# Antibody Fv substitutions against rubredoxin HupI

The target is the probable rubredoxin HupI from Rhizobium leguminosarum bv. viciae.

Target sequence: MSAFENFGKRETVSDDRMECGICWHVYDPAEGDPVWQIPPGTPFSNLTEDWRCPNCDALQSKFMRLGDGR

Starting Fv, with each chain numbered sequentially: VH: QVQLVESGGGVVRPGRSLRLSCAASGFTFSDYEMNWVRQAPGKGLEWVAYINQFGNFIYYRDSVKGRFTISRDDSKNTLYLQMNSLRTEDTAVYYCARASRIYDGDYPTGRKLDVWGLGTTVTVSS VL: DIVMTQSPLSLSVTPGEPASISCRSSQSLLNLYGKNLLDWYLQKPGHSPQLLIYLASDRFSGVPDRFSGSGSGTEYTLKISRVEAEDVGVYYCMQSFQLPLTFGQGTKLEIK

Here is the predicted structure of the unmutated complex.
Amino acid sequence: MSAFENFGKRETVSDDRMECGICWHVYDPAEGDPVWQIPPGTPFSNLTEDWRCPNCDALQSKFMRLGDGR
Amino acid sequence: QVQLVESGGGVVRPGRSLRLSCAASGFTFSDYEMNWVRQAPGKGLEWVAYINQFGNFIYYRDSVKGRFTISRDDSKNTLYLQMNSLRTEDTAVYYCARASRIYDGDYPTGRKLDVWGLGTTVTVSS
Amino acid sequence: DIVMTQSPLSLSVTPGEPASISCRSSQSLLNLYGKNLLDWYLQKPGHSPQLLIYLASDRFSGVPDRFSGSGSGTEYTLKISRVEAEDVGVYYCMQSFQLPLTFGQGTKLEIK
């Protein structure tokens, strides 16, 4: 909570994309999540506790940092 | 020449253990997710276990959870399946299978099991 | 778990004639990216499985164009336009939508 973030405060954020280990859906902070109405620019760590994978309903604990070795 | 070769199968009594190996060659093993799939005599294919390329996400079919352990040693290009407390219903040919990512632009949107091993036979009988 | 149901379980075909195999899933395999995560595999007698079709309709490298896949959501079809002797074996659909991966029961294709 805070009126302070209206004009001068920025949350410390991670831009890492996160991949669901169950269904491989990618949460991209740059895009947010339109299914849950999460705005662009929202880090994975800032998602509400009740957020689940919009594709398979997996818990946040099933998400891994997206590895791109290909 | 991309190849997967399983070994370590055999005939054992129920309650015993076996360790299967899957030797990979012709590709960068550490870039790929891996699976074990089995086939009981005269039956269809049954997925058993998955491990991601980093080894930090692992998933099992319910019937083997707590008894089987999938692991990988990227320095040896080898996938393993440690099978403990074996039961007669575990009797099958065991295949390792490589999963390749399918991309749409920058996003991995799917997987395919594009390389399969030759299989190794496990028989559990009293 | 997503249940995959194939029909028919056995198919006997005269060489040169078409064949069609159906696969139904207990839930939609369409992901949020618009892809249908359904594969087809062939296991020839005495061999390990080999990938034929992925993403419901994409042929894997080296697969002849007489093989085609179609479908969306919960209903999928593999067609062989003209069956050849080398096509004998057991065909499996598999969903790759989510873990655990699950296969259909298999469809045995024989030549009359």
């Amino acid at each position: 909570m805070s009126a302070f973030e209206n004009f001068g405060k920025r949350e410390t954020v991670s831009d890492d994309r996160m991949e669901c280990g169950i269904c491989w859906h990618v949460y991209d902070p740059a895009e947010g999540d339109p299914v849950w109405q999460i705005p662009p620019g929202t880090p994975f760590s800032n998602l509400t506790e009740d957020w689940r994978c919009p594709n398979c309903d997996a818990l946040q604990s099933k998400f891994m940092r997206l590895g791109d070795g290909r | 020449q991309v190849q997967l070769v399983e070994s370590g199968g055999g005939v054992v009594r129920p309650g015993r253990s076996l360790r299967l190996s899957c030797a990979a060659s012709g590709f960068t093993f550490s870039d790929y997710e891996m699976n074990w799939v089995r086939q009981a005599p005269g039956k269809g294919l049954e997925w058993v276990a998955y491990i991601n390329q980093f080894g930090n996400f692992i998933y099992y079919r319910d019937s083997v959870k707590g008894r089987f352990t999938i692991s990988r040693d990227d320095s040896k290009n080898t996938l393993y399946l440690q099978m403990n407390s074996l039961r007669t219903e575990d009797t099958a040919v065991y295949y390792c299978a490589r999963a390749s990512r399918i991309y749409d632009g920058d996003y991995p949107t799917g997987r395919k099991l594009d390389v399969w091993g030759l299989g190794t036979t496990v028989t559990v009988s009293s | 778990d997503i249940v995959m149901t194939q029909s028919p379980l056995s198919l006997s075909v005269t060489p040169g004639e078409p064949a069609s195999i159906s696969c139904r899933s207990s839930q939609s395999l369409l992901n949020l990216y618009g892809k249908n995560l359904l594969d087809w595999y062939l296991q020839k007698p005495g061999h390990s499985p080999q990938l034929l079709i992925y993403l419901a309709s994409d042929r894997f490298s080296g697969v002849p164009d007489r093989f085609s896949g179609s479908g969306s959501g919960t209903e999928y079809t593999l067609k062989i336009s003209r069956v050849e002797a080398e096509d004998v074996g057991v065909y499996y659909c598999m969903q790759s939508f989510q873990l655990p991966l699950t296969f259909g029961q298999g469809t045995k294709l024989e030549i009359k």

All structures and changes in binding described here are computed predictions, and none has been checked by experiment.

## Design 1

Tyrosine in place of heavy-chain Asp106 and arginine in place of heavy-chain Tyr107 are expected to leave affinity about the same. Position 106 only grazes target Arg17 either way. Tyr107 lies against target Val26 and Asp28 and hydrogen-bonds to the latter, whereas Arg107 forms a salt bridge with target Glu31, which may repay that loss. The starting Fv remains the incumbent.

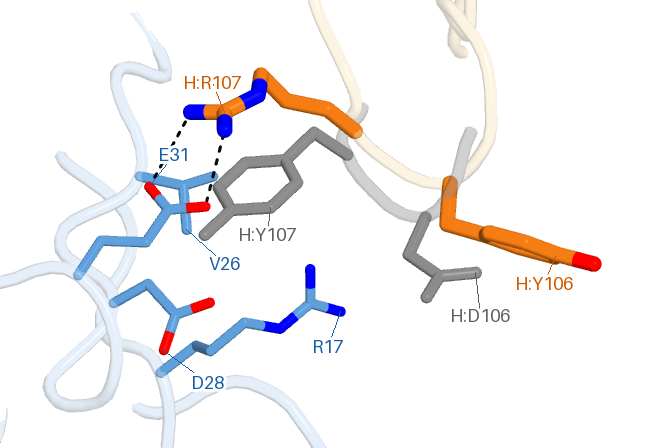
Heavy-chain Tyr107 to arginine and Asp106 to tyrosine, with old side chains gray, new ones orange, and target Arg17, Val26, Asp28 and Glu31 blue. These views use one predicted model apiece and draw its polar contacts as dashes; the discussion ignores those that don't recur across predictions.

## Design 2

With tyrosine in place of heavy-chain Phe54 and alanine in place of light-chain Leu37, predicted affinity hardly moves. The ring still rests on target Gly67 and adds a hydrogen bond to its backbone, while position 37 makes no lasting contact in either form. Heavy-chain Tyr107 lets go of target Val26 and Asp28, possibly cancelling the gain. Neither substitution is kept.

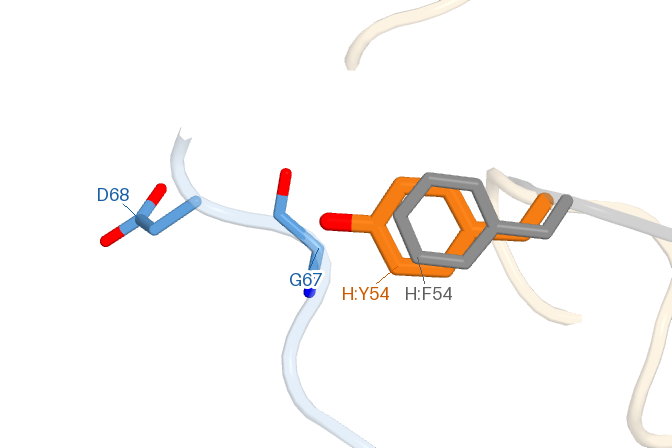
Heavy-chain Phe54 to tyrosine, beside target Gly67 and Asp68.

## Design 3

Tryptophan in place of heavy-chain Arg111, with tyrosine in place of light-chain Asn31, is expected to reduce affinity sharply. In the incumbent, Arg111 pairs with target Glu19 and leans on target Trp24, and Asn31 brushes target Asn55. The new complex cannot be modelled reliably, so lost charge pairing and crowding by the larger rings are only possible explanations.

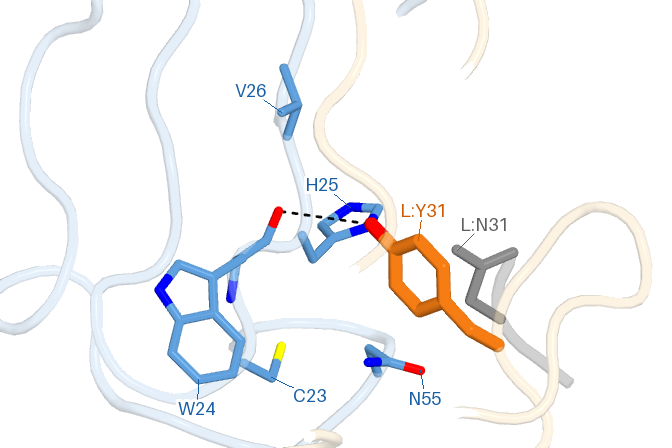
Light-chain Asn31 to tyrosine, with target Cys23, Trp24, His25, Val26 and Asn55.

## Design 4

Methionine in place of heavy-chain Asn56 and tyrosine in place of light-chain Leu99 bring a large expected reduction in affinity. Asn56 originally contacts target Met64. Leu99 sits against target Trp24 and shares a backbone hydrogen bond with target Ile22. A bulky ring might disrupt that close approach, but there is no trustworthy structure to show which substitution matters.

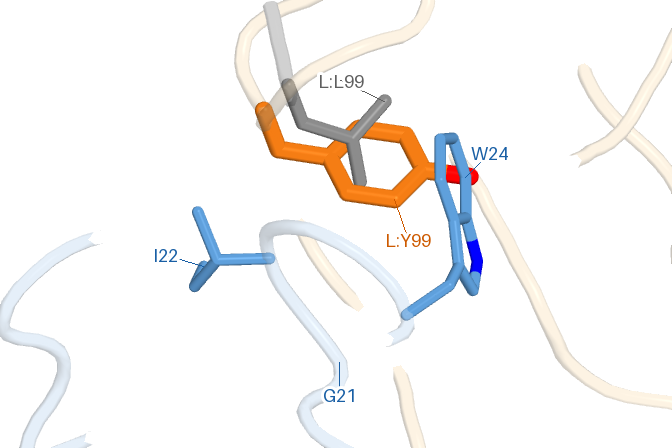
Light-chain Leu99 to tyrosine, with target Gly21, Ile22 and Trp24.

## Design 5

The light chain takes histidine in place of Asn31 and isoleucine in place of Leu99, which is expected to reduce affinity greatly. Isoleucine branches closer to the backbone than leucine and could disturb the bond to target Ile22 or the fit against target Trp24. Histidine may equally suit the spot near target Asn55 poorly. The binding geometry is too uncertain to decide.

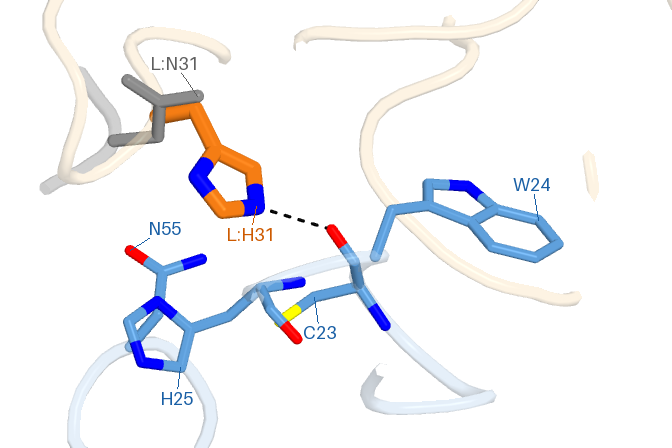
Light-chain Asn31 to histidine, with target Cys23, Trp24, His25 and Asn55.

## Design 6

Arginine in place of Asn31 and asparagine in place of Tyr33, both in light-chain CDR-L1, are expected to reduce affinity. Arg31 gains hydrogen bonds to the backbone of target Cys23 and Trp24. The shorter Asn33, however, loses the tyrosine's packing and hydrogen bond with target His25 and its bond to the target Val26 backbone. Heavy-chain Phe57 also leaves target Lys62. The new bonds apparently fail to compensate.

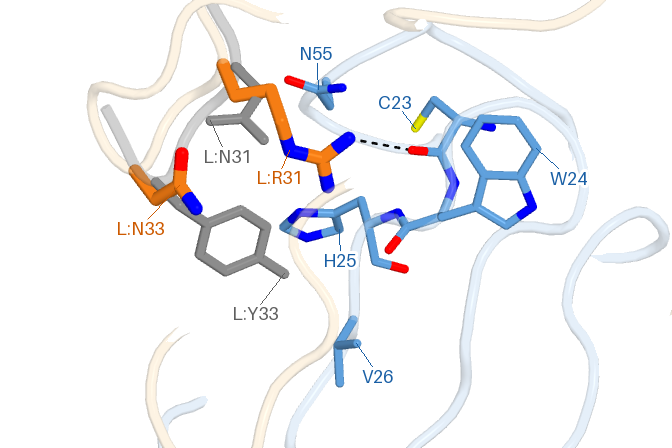
Light-chain Asn31 to arginine and Tyr33 to asparagine, with target Cys23, Trp24, His25 and Val26.

## Design 7

With tyrosine in place of heavy-chain Phe57 and lysine in place of light-chain Asn31, expected affinity is much reduced. Phe57 nestles among target Gly21, Ile22, Lys62 and Met64, where burying a hydroxyl could be costly. No dependable model of the complex emerges, and position 31 is also suspect, since each design altering it has fared poorly.

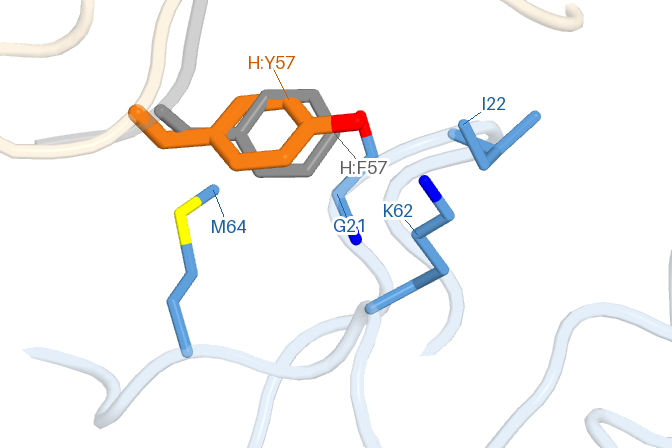
Heavy-chain Phe57 to tyrosine, with target Gly21, Ile22, Lys62 and Met64.

## Design 8

Isoleucine in place of heavy-chain Phe57 and valine in place of light-chain Phe97 are expected to reduce affinity severely. The first ring covers the target patch around Ile22 and Met64, and the second lies on target Asn55. Smaller branched side chains may not reproduce those broad, flat contacts, although the variant cannot be placed on the target with confidence.

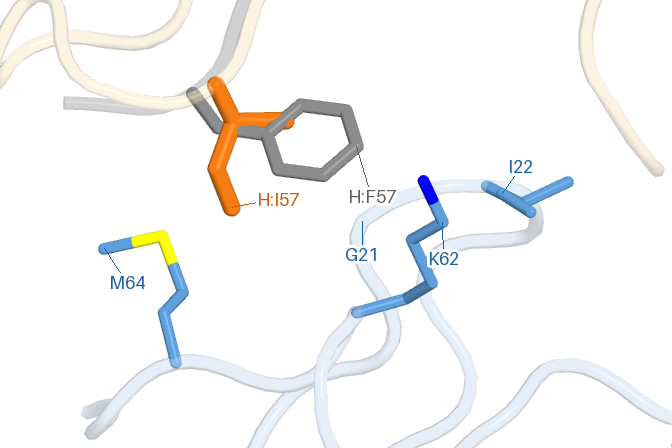
Heavy-chain Phe57 to isoleucine, with target Gly21, Ile22, Lys62 and Met64.

## Design 9

Putting lysine in place of heavy-chain Arg101 and serine in place of light-chain Leu32 is expected to reduce affinity. Although still positive, Lys101 loses the salt bridge to target Glu19 and only skims target Asp68. Ser32 keeps the backbone bond to target Asn55 and hydrogen-bonds to target His25, but gives up leucine's packing against target Pro54 and Asn55. Either loss could be responsible.

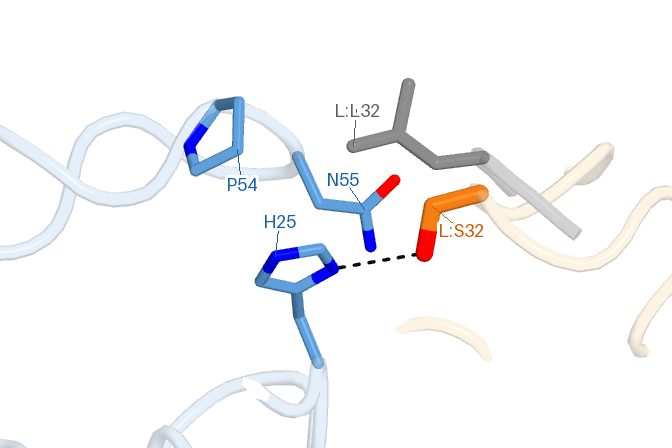
Light-chain Leu32 to serine, with target His25, Pro54 and Asn55.

## Design 10

In the heavy chain, isoleucine in place of Tyr50 and tryptophan in place of Arg101 reduce the expected affinity. Tyr50 both presses against and hydrogen-bonds to target Trp24, while Arg101 pairs with target Glu19. Neither replacement holds a stable contact, and heavy-chain Phe57 slips off target Ile22 and Lys62. New contacts with target Arg70 seem too little to offset this.

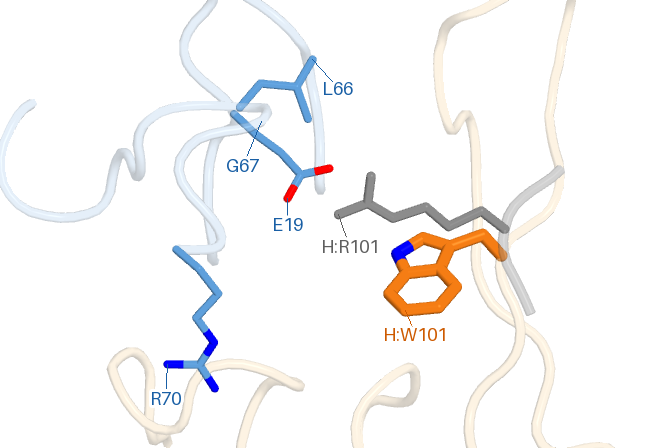
Heavy-chain Arg101 to tryptophan, with target Glu19, Leu66, Gly67 and Arg70.

## Design 11

Tyrosine in place of heavy-chain Pro108, together with serine in place of light-chain Leu32, is expected to reduce affinity steeply. Pro108 rests on target Val26, whereas tyrosine reaches target Glu19 and Leu66, hydrogen-bonding to the glutamate. Ser32 again trades nonpolar packing for a bond to target His25. Losing proline's rigidity in CDR-H3 may add to the cost, but the two effects cannot be separated.

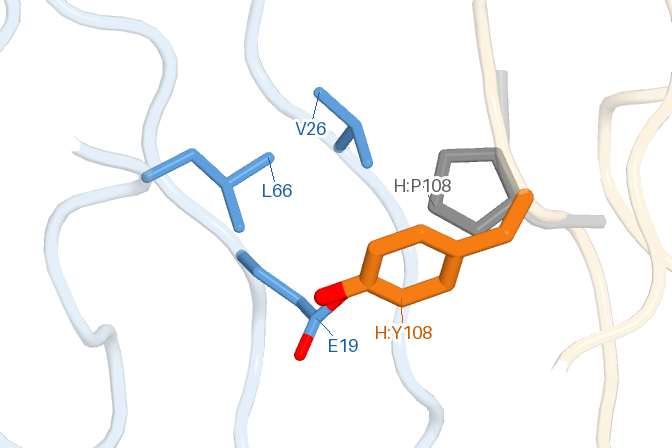
Heavy-chain Pro108 to tyrosine, with target Glu19, Val26 and Leu66.

## Design 12

Methionine in place of heavy-chain Arg111 and asparagine in place of light-chain Tyr33 leave expected affinity essentially unchanged. Met111 loses the salt bridge to target Glu19 but stays against target Trp24, which heavy-chain Arg101 now touches too. Asn33 again has no lasting contact. This suggests that Tyr33 is dispensable and Arg31 contributed to the loss in design 6, unless gains here mask a cost. The incumbent stays.

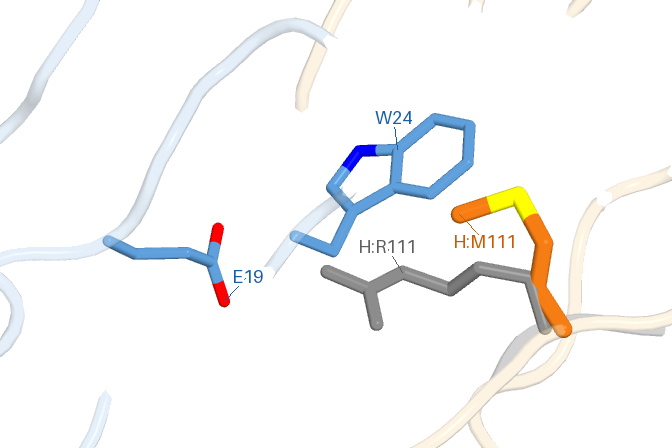
Heavy-chain Arg111 to methionine, with target Glu19 and Trp24.

## Design 13

Arginine in place of heavy-chain Asp106 and lysine in place of light-chain Gln98 are expected to enhance affinity. The contacts explain little: position 106 still only grazes target Arg17, and Lys98 lies against target Ile22 and Cys23 as glutamine does. Heavy-chain Tyr107 gains contact with target Glu31. Both substitutions make the Fv more positive, which may suit this acidic target. This design becomes the incumbent.

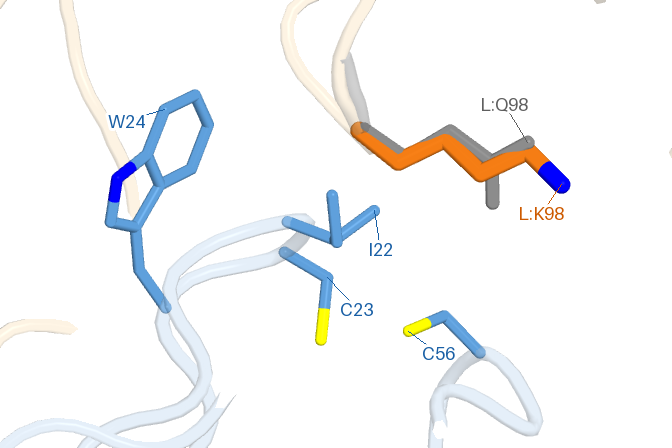
Light-chain Gln98 to lysine, with the old binder overlaid on the new pose, near target Ile22, Cys23, Trp24 and Cys56.

## Design 14

Heavy-chain CDR-H2 receives glutamate in place of Gln53 and tryptophan in place of Tyr59, a pair expected to reduce affinity. Glu53 turns a glancing contact with target Arg70 into a salt bridge, and Trp59 reaches target Lys62 as well as Ile22. Meanwhile heavy-chain Tyr107 stops packing against target Glu31, and light-chain Tyr33 loses its hydrogen bond to target His25. These mixed changes do not clearly explain the result.

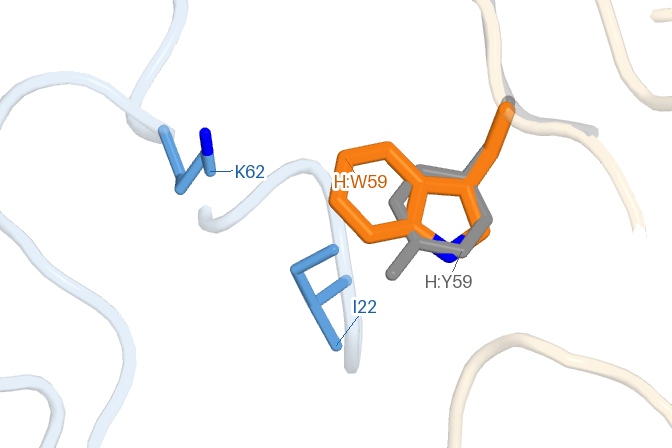
Heavy-chain Tyr59 to tryptophan, with target Ile22 and Lys62.

## Design 15

Tyrosine in place of Phe54 and asparagine in place of Ala99, both in the heavy chain, are expected to enhance affinity slightly. In the incumbent, Phe54 rests on target Gly69 and Arg70, whereas Tyr54 only brushes target Arg65 and Gly67. Asn99 just reaches target Trp24, where alanine has no stable contact. Such faint contacts give no clear cause, and Tyr54 was part of a neutral pair in design 2. Both substitutions are carried forward.

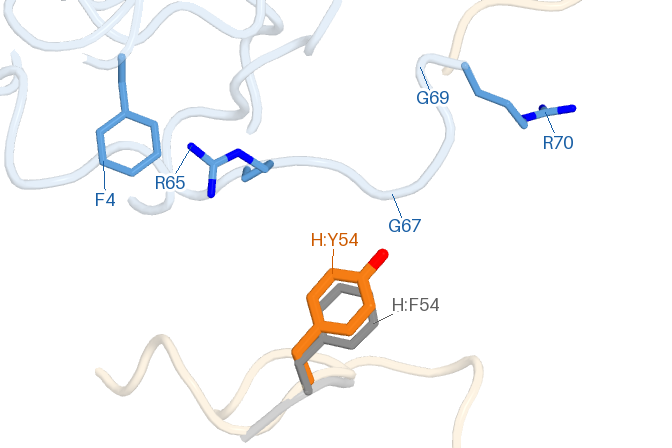
Heavy-chain Phe54 to tyrosine, with target Arg65, Gly67, Gly69 and Arg70.

## Design 16

With aspartate in place of heavy-chain Asn56 and valine in place of heavy-chain Ile102, expected affinity is enhanced. Asn56 scarcely meets target Met64 in the incumbent, while the similarly sized but negative Asp56 forms a salt bridge with target Arg65. Position 102 has no lasting contact either way, and heavy-chain Asp31 and Tyr32 newly engage target Arg70. The salt bridge is a plausible cause, though valine may act indirectly. This is the new incumbent.

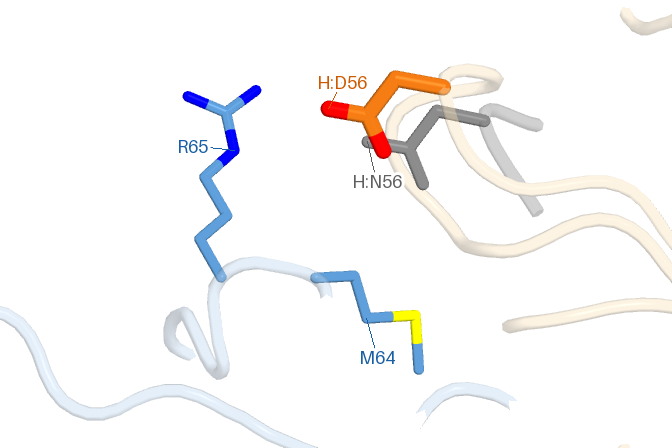
Heavy-chain Asn56 to aspartate, with target Met64 and Arg65.

## Design 17

Serine in place of heavy-chain Glu33 and tyrosine in place of light-chain Lys35 are expected to reduce affinity. Serine removes a negative charge close to target Glu19, which looks helpful, but neither new residue engages the target. Heavy-chain Arg101 loses bonds to the backbone of target Leu66 and Arg70 while gaining one to target Gly67. Glu33 may help position that arginine, or the lysine's charge may matter at a distance.

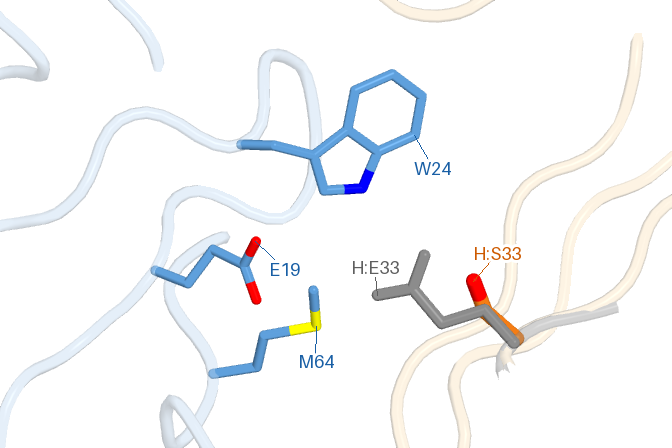
Heavy-chain Glu33 to serine, with target Glu19, Trp24 and Met64.

## Design 18

For methionine in place of heavy-chain Tyr107 and tyrosine in place of light-chain Lys35, no appreciable change in affinity is expected. Met107 keeps the contact with target Val26 but loses those with target Asp28, while light-chain Tyr33 regains its bond to target His25. Tyr35 again has no stable contact, and its apparent tolerance here points toward Ser33 as the liability in design 17. The incumbent is retained.

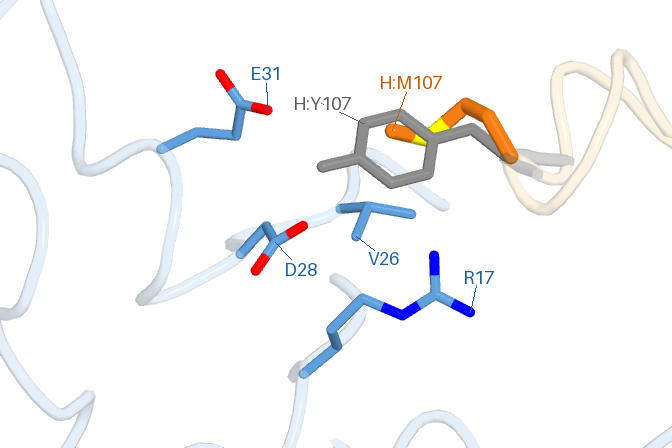
Heavy-chain Tyr107 to methionine, with target Arg17, Val26, Asp28 and Glu31.

## The final design and what HupI favors

Design 16 is the best overall, with predicted affinity far above that of the starting Fv. It carries heavy-chain Tyr54, Asp56, Asn99, Val102 and Arg106, and light-chain Lys98.

Final sequence: VH: QVQLVESGGGVVRPGRSLRLSCAASGFTFSDYEMNWVRQAPGKGLEWVAYINQYGDFIYYRDSVKGRFTISRDDSKNTLYLQMNSLRTEDTAVYYCARNSRVYDGRYPTGRKLDVWGLGTTVTVSS VL: DIVMTQSPLSLSVTPGEPASISCRSSQSLLNLYGKNLLDWYLQKPGHSPQLLIYLASDRFSGVPDRFSGSGSGTEYTLKISRVEAEDVGVYYCMQSFKLPLTFGQGTKLEIK

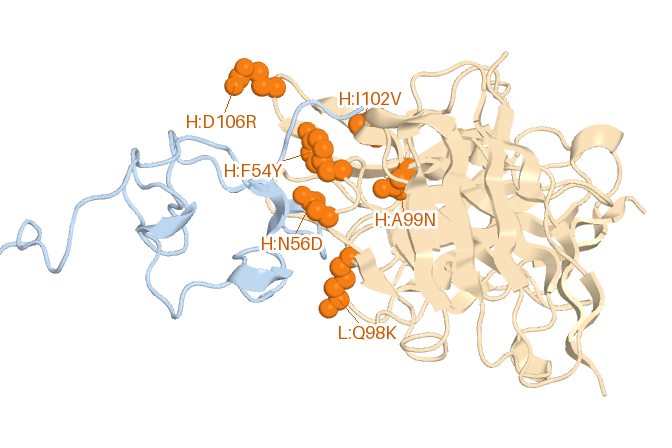
The whole final complex, with the target pale blue, the binder pale orange and side chains that differ from the start as orange spheres.

The predictions favor keeping the aromatic and nonpolar core. In the heavy chain, that means Tyr50 on target Trp24, Phe57 by target Gly21 and Met64, and Pro108 on target Val26. In the light chain, it means Leu99 against target Ile22 and Trp24, with Leu32 and Phe97 at target Asn55.

Around this core, they favor complementary charge: heavy-chain Arg101 facing target Glu19, heavy-chain Asp56 facing target Arg65, and positive side chains at heavy-chain 106 and light-chain 98. Heavy-chain 107 and 111 appear more tolerant.

They disfavor reshaping the core side chains, enlarging light-chain Asn31, making light-chain Leu32 small and polar, or removing heavy-chain Glu33 merely because a like charge is nearby. Because the substitutions come in pairs, each single-position preference remains an inference.